# Side-chain swaps in a nanobody against a Deinococcus helix-turn-helix protein

The target is a helix-turn-helix domain-containing protein from Deinococcus, possibly a single domain of it.

Target sequence: MKTFRPAPEDAPVMLRPSQIVKRYSLPRDRVYRAISSGELPAYDAGSPARPAFLIREAHVEAWLESLRVAPTAPRGNK

Starting nanobody, numbered sequentially along the chain: EVQLQESGGGLVQAGGSLRLSCAASGSIGSIYTMGWYRQAPGKQREVVAVILSNGATTYVDSVKGRFTISRDNAKNTVYLQMNSLKPEDTAVYYCNVFRSIGGVYEEWGKGTLVTVSS

Predicted starting complex, target first:
């Protein structure tokens, strides 16, 4: 028998897209593109017509690691 | 719906290693995040490690260099390799899955106890 599953408050900090933009100096379009593609996981407390995105801080931190410029980025190596 | 099954917990001496596994059964899609969280007695649950669908990872500072999160997408399974274990790593470890594309969905495992004795 399952009693109670721990609530999401154990993810202590949720960020809005605007806070991510401001805190990390990222282009707004980049943040929203990552949300819409699913690369930045987001909770949507709204609807398709009125999104209200909340993002767990740990997910932002992992996503930022994926944005680091890789030394092996393709540059027409032919 | 998705069911999560953790395994690999147990009692280990300090300095030892454990490997946790968490298999997600059911249909979740191809774009989802998995992670490990832990809750020690008398403390709040904290993030341990997260791995995004693209493979990007992050770790809480206290486990960096000792723990490694990985995933096998063919098996919908996430792993936590825990090396150089310390008594402060003693906690119930919870698997988490989160999907935002195709409808928000989040599920937690029941947890697996890890006890590190000195």
């Amino acid at each position: 028998m399952k009693t109670f599953r721990p609530a999401p408050e154990d993810a202590p900090v949720m960020l809005r897209p605007s806070q991510i933009v401001k805190r990390y100096s990222l282009p707004r379009d980049r943040v929203y593109r990552a949300i819409s593609s699913g690369e930045l996981p987001a909770y949507d407390a709204g609807s398709p017509a009125r999104p209200a995105f909340l993002i767990r801080e740990a997910h932002v931190e992992a996503w930022l690691e994926s944005l680091r410029v890789a030394p092996t980025a393709p540059r027409g190596n032919k | 719906e998705v069911q999560l099954q953790e395994s690999g917990g147990g009692l280990v001496q300090a300095g030892g290693s454990l490997r946790l596994s968490c298999a997600a059964s059911g249909s979740i899609g191809s774009i989802y995040t998995m992670g490990w969280y832990r809750q020690a007695p008398g403390k709040q649950r904290e993030v341990v490690a997260v791995i995004l669908s693209n493979g990007a990872t992050t770790y809480v500072d206290s486990v960096k260099g000792r723990f490694t999160i990985s995933r096998d997408n063919a098996k919908n399974t996430v792993y936590l390799q825990m090396n150089s274990l310390k008594p402060e790593d003693t906690a119930v470890y919870y698997c988490n899955v989160f999907r935002s594309i195709g409808g928000v969905y989040e599920e937690w495992g029941k947890g697996t106890l890890v006890t590190v004795s000195s």

All structures and outcomes here are model predictions, plausible but untested by experiment.

## The CDR3 loop

Problem: Binder Glu107 forms a salt bridge with target Lys2. Does p.Glu107Gln strengthen predicted binding?

Solution: No, it stays about the same. Neutral Gln107 has no lasting target contact, so the bridge seems dispensable. The parent sequence, meaning the best design so far, changes only when a candidate beats it.

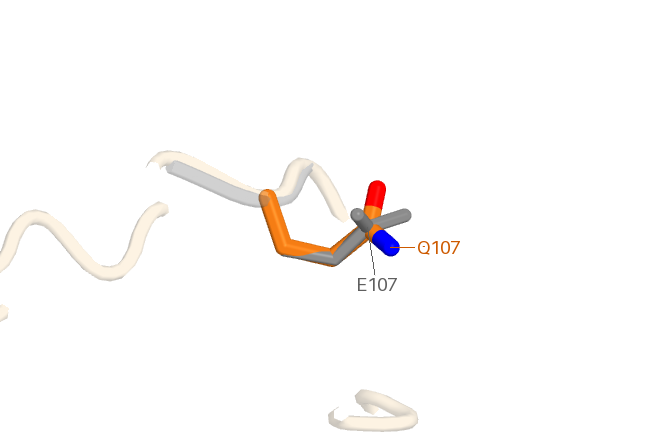
The p.Glu107Gln site, with no target residue near enough to draw; close-ups show the old side chain in gray, the new in orange and target residues in blue. These views use one predicted model apiece and draw its polar contacts as dashes; the description keeps to bonds found in a majority of the models.

Problem: Binder Phe98 lies against target Pro41, Ala42, Tyr43 and His59. What is the predicted effect of p.Phe98Ile on binding?

Solution: Decline, and a large one. The model cannot place this candidate reliably. Branched isoleucine probably cannot cover the surface that a flat ring does.

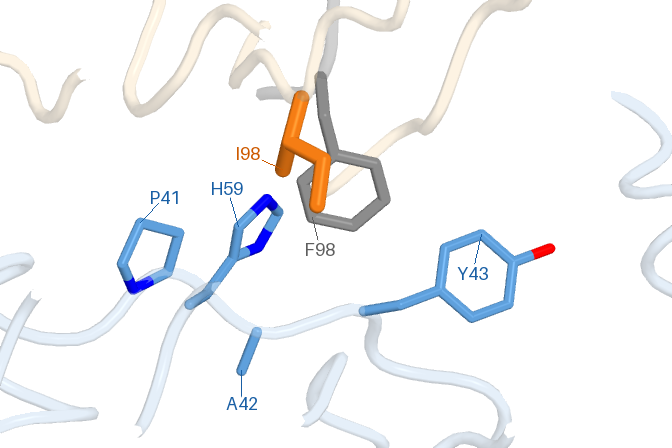
The p.Phe98Ile swap with target Pro41, Ala42, Tyr43 and His59.

## The CDR2 loop

Problem: Binder Leu52 contacts target Pro41 and the helical Ala62 and Trp63. Is p.Leu52Ser predicted to bind better than the parent sequence?

Solution: No, it is a far poorer binder in the model, with no dependable placement. Small, polar serine likely leaves this hydrophobic patch unfilled.

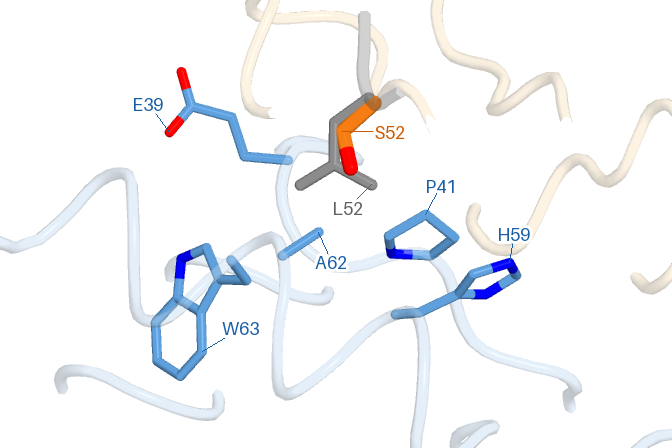
The p.Leu52Ser swap, overlaid on the parent's pose, with target Pro41, Ala62 and Trp63.

Problem: Would ordering p.Leu52Gly, at the same hydrophobic patch, be expected to give a better binder?

Solution: No, a much worse one is expected, and its position is again uncertain. Glycine offers the patch no side chain and may also loosen the loop.

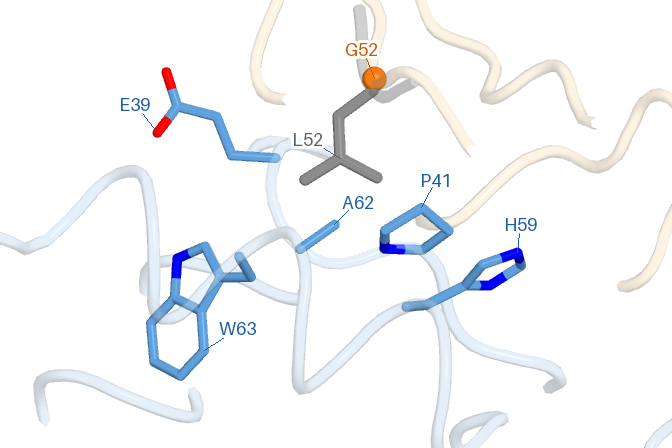
The p.Leu52Gly swap, overlaid on the parent's pose, with target Pro41, Ala62 and Trp63.

Problem: Binder Val50 rests against target His59. Does p.Val50Tyr improve modelled complementarity at the interface?

Solution: No, predicted binding worsens sharply, and no trustworthy complex emerges. Tyrosine is probably too bulky so close to the target helix.

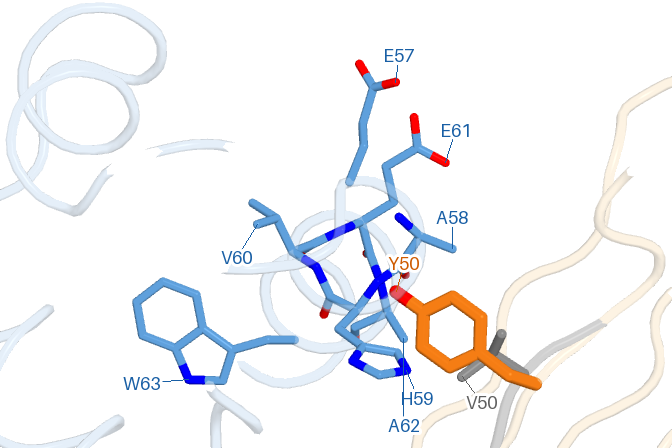
The p.Val50Tyr swap, overlaid on the parent's pose, with target Ala58, His59 and Ala62.

## Around target Pro41 and His59

Problem: Binder Ser100, in CDR3, touches target Pro41 and Ala42. Does p.Ser100Ala strengthen predicted binding?

Solution: No, it gets weaker, and the docking becomes uncertain. Serine makes no evident hydrogen bond to the target, so the contacts do not explain why its hydroxyl matters.

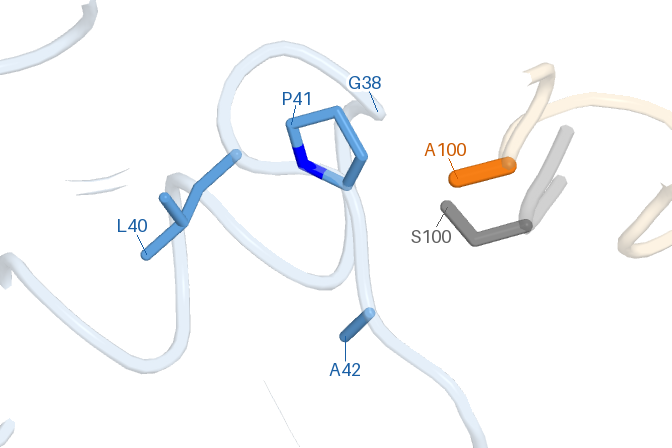
The p.Ser100Ala swap with target Gly38, Leu40, Pro41 and Ala42.

Problem: Binder Thr33, in CDR1, only grazes target Pro41 and His59. What verdict describes the predicted effect of p.Thr33Ser on binding?

Solution: Improvement. Ser33 sits against target His59 and hydrogen-bonds to it, perhaps because losing a methyl group lets the hydroxyl approach. The whole nanobody shifts. Its Tyr32 meets target Pro41, its Tyr37 meets target Pro12, and its Gln39 hydrogen-bonds to target Asp10.

In exchange, binder Ile31 leaves target Gly38, binder Phe98 leaves target Ala42, and binder Tyr37 loses its hydrogen bond to target Arg56. This candidate becomes the parent sequence.

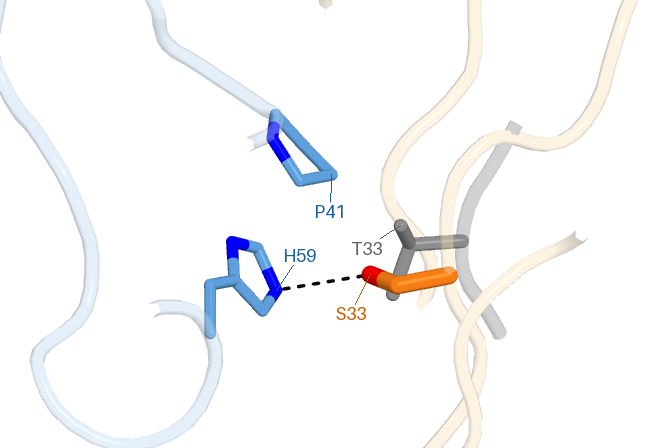
The p.Thr33Ser swap with target Pro41 and His59.

Problem: Binder Phe98 now lies against target Met14, Arg56 and His59. Is p.Phe98Tyr predicted to be a better binder than the parent sequence?

Solution: No, a far poorer one. Tyr98 keeps target Arg56 and His59 but loses Met14. The added hydroxyl may be hard to accommodate in this close-fitting site.

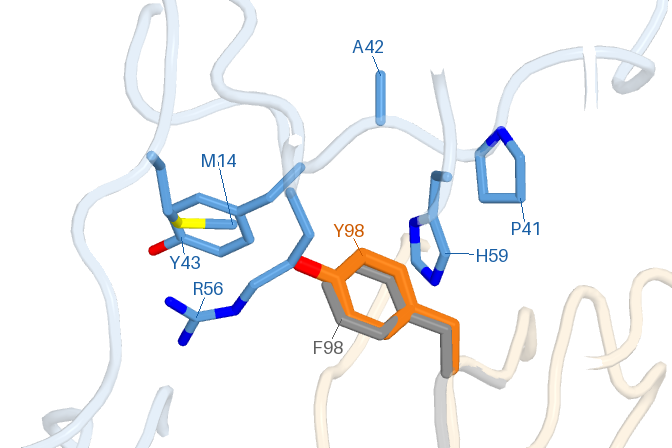
The p.Phe98Tyr swap with target Met14, Tyr43, Arg56 and His59.

Problem: Binder Leu52 now touches target Pro41, His59, Ala62 and Trp63; binder Thr58 touches target Ala58, Glu61 and Ala62; and binder Phe98 sits as just described. Would ordering p.Leu52Val/p.Thr58Val/p.Phe98His be expected to give a better binder?

Solution: No, a worse one is expected. Val52 keeps only target Ala62, and both Val58 and binder Val47 lose target Ala58. His98 keeps target His59 and hydrogen-bonds to target Tyr43, which binder Glu106 also reaches, but gives up Met14 and Arg56. Lost packing may outweigh the new bond, though no single swap can be blamed.

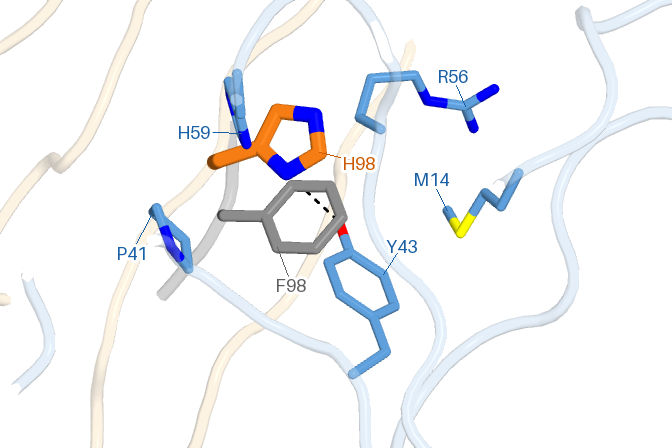
The p.Phe98His swap with target Met14, Tyr43, Arg56 and His59.

Problem: With Ser33 in place, does p.Phe98Ile improve modelled complementarity where the ring meets target Met14, Arg56 and His59?

Solution: No, predicted binding worsens greatly, and the model finds no convincing arrangement. In either background, hydrophobicity alone seems insufficient without phenylalanine's shape.

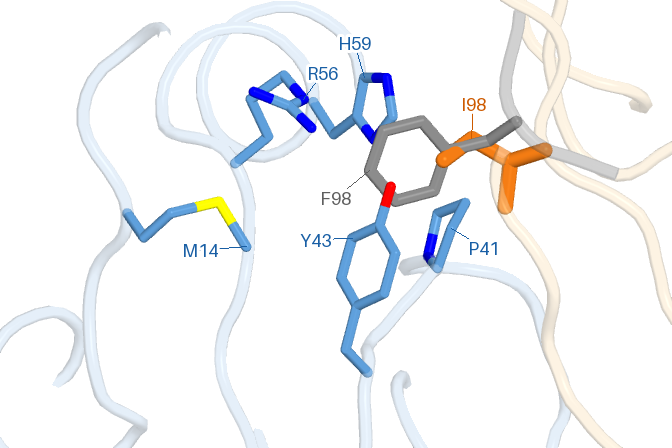
The p.Phe98Ile swap with target Met14, Pro41, Arg56 and His59.

Problem: Binder Leu52 spans target Pro41, His59, Ala62 and Trp63. Does p.Leu52Asn strengthen predicted binding?

Solution: No, it gets far weaker, with no reliable docking. Asparagine approaches leucine in size, which suggests that the patch also needs nonpolar character.

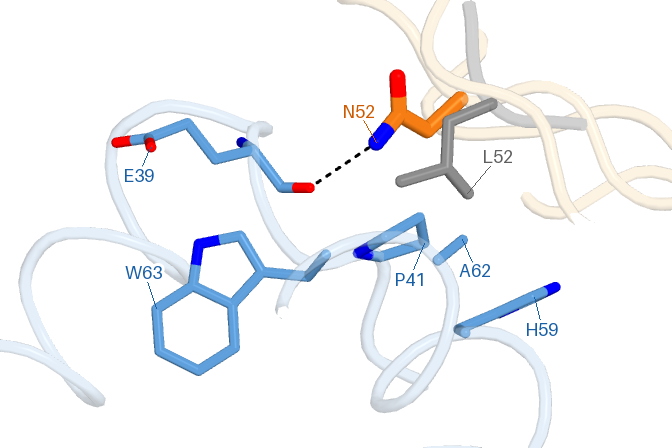
The p.Leu52Asn swap with target Pro41, His59, Ala62 and Trp63.

## The target's N-terminus and helix face

Problem: Binder Tyr105, in CDR3, just brushes target Lys2. What is the predicted effect of p.Tyr105Ser on binding?

Solution: None, or nearly so. Ser105 makes no persistent target contact, and binder Ala56 loses target Ser66. The ring apparently contributes little in this pose.

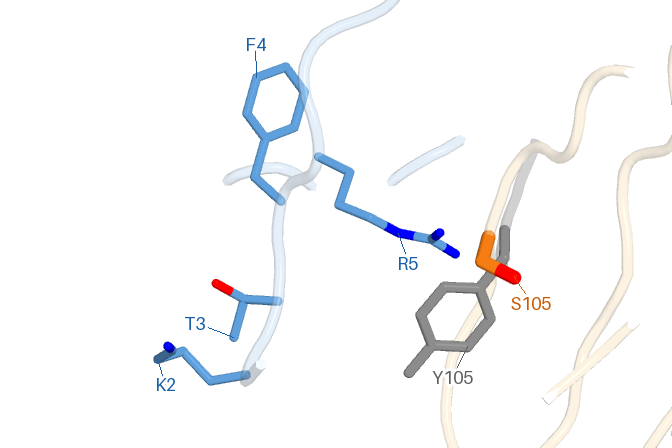
The p.Tyr105Ser swap with target Lys2, Thr3, Phe4 and Arg5.

Problem: Binder Leu52 still contacts target Pro41, His59, Ala62 and Trp63. Is p.Leu52Trp predicted to outdo the parent sequence?

Solution: No, it is a far poorer binder in the model, and its placement is doubtful. Tryptophan probably overfills a space suited to a medium-sized hydrophobic side chain.

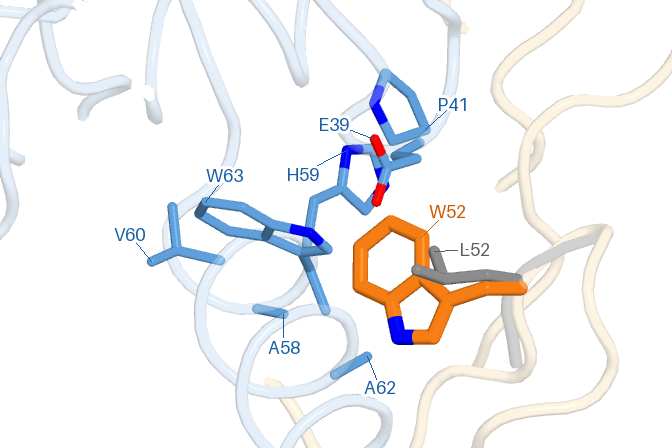
The p.Leu52Trp swap, overlaid on the parent's pose, with target Pro41, His59, Ala62 and Trp63.

Problem: Binder Arg99, in CDR3, has no consistent target contact. Would ordering p.Arg99Trp be expected to give a better binder?

Solution: No, a roughly equivalent one is expected. Trp99 leans against target Lys2, but touching this possibly mobile chain end seems to add little.

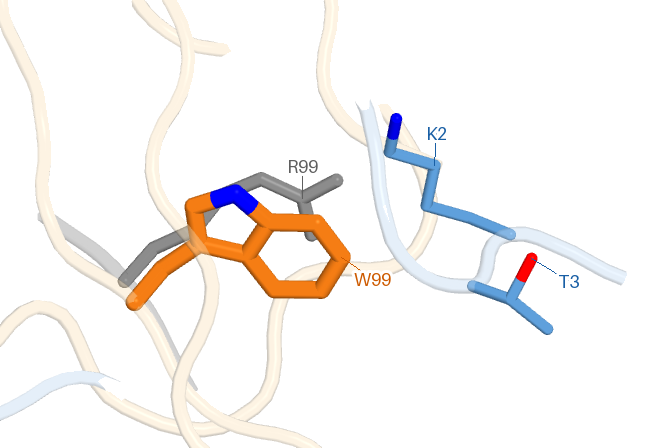
The p.Arg99Trp swap with target Lys2 and Thr3.

Problem: Binder Ala56, in CDR2, touches Ser66 on the target helix. Does p.Ala56Arg improve modelled complementarity?

Solution: No, predicted binding worsens greatly, and the model cannot settle on a complex. Long, charged arginine may crowd the helix.

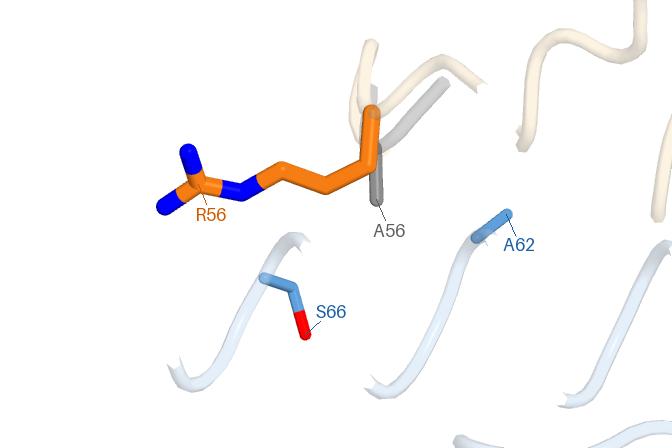
The p.Ala56Arg swap with target Ala62 and Ser66.

Problem: Binder Thr57 lightly touches target Ala62 and Glu65, binder Ile101 now has no stable contact, and binder Tyr105 brushes target Lys2. Does p.Thr57Ile/p.Ile101Leu/p.Tyr105Phe strengthen predicted binding?

Solution: Yes, it does. Ile57 keeps the same light touches, neither Leu101 nor Phe105 holds a steady contact, and binder Ala56 moves from target Ser66 to Ala62. These contacts do not explain the gain, and no swap can be credited alone. All three enter the parent sequence.

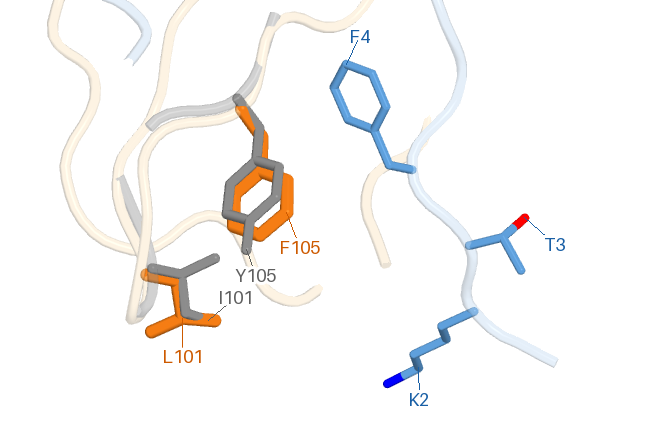
The p.Tyr105Phe and p.Ile101Leu swaps with target Lys2, Thr3 and Phe4.

Problem: Binder Val104, in CDR3, rests on target Tyr43. What verdict describes the predicted effect of p.Val104Glu on binding?

Solution: Improvement. Glu104 only skims target Arg5, so a salt bridge is an unlikely explanation. Binder Phe105 takes over target Tyr43, while binder Phe98 gains target Pro41 and Ala42 and leaves Arg56. The benefit may come from CDR3 resettling so that both rings fit better. The swap is kept.

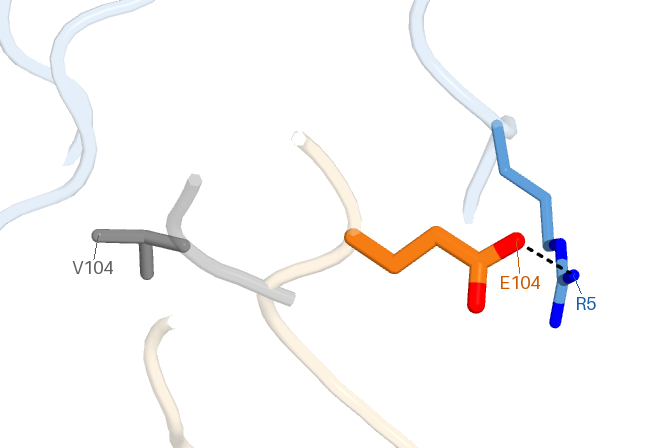
The p.Val104Glu swap with target Arg5, the old binder overlaid on the new pose.

## The whole interface

The best design carries p.Thr33Ser/p.Thr57Ile/p.Ile101Leu/p.Val104Glu/p.Tyr105Phe. It is predicted to bind far better than the starting nanobody, and its interface is modelled with confidence.

Final sequence: EVQLQESGGGLVQAGGSLRLSCAASGSIGSIYSMGWYRQAPGKQREVVAVILSNGAITYVDSVKGRFTISRDNAKNTVYLQMNSLKPEDTAVYYCNVFRSLGGEFEEWGKGTLVTVSS

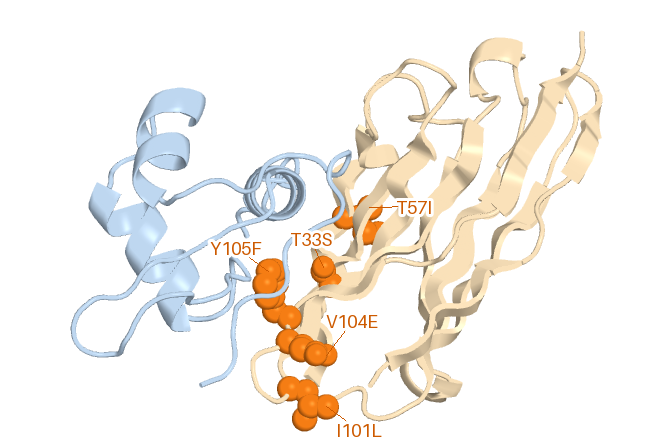
The final complex, with the target in pale blue, the binder in pale orange and side chains that differ from the start as orange spheres.

The predictions favor a closely fitted, largely hydrophobic center. Binder position 98 prefers phenylalanine, covering target Met14, Pro41, Ala42, Tyr43 and His59, and position 52 prefers leucine against target Pro41, His59 and Ala62. Compact residues suit binder positions 50 and 56 along the target helix, while serine at 33 supplies a hydrogen bond to target His59.

Around this center, the model favors glutamate over valine at binder position 104, with binder Phe105 then lying against target Phe4, Met14 and Tyr43. Binder Gln39 and Arg45 engage target Asp10, and binder Glu106 pairs with target Arg56, although these residues are never swapped.

The predictions argue against isoleucine or tyrosine at binder position 98; tiny, polar or oversized residues at 52; and bulk at 50 or 56. Alanine at 100 is also disfavored, at least in the starting pose. Making or breaking side-chain contacts with target Lys2 is expected to matter little.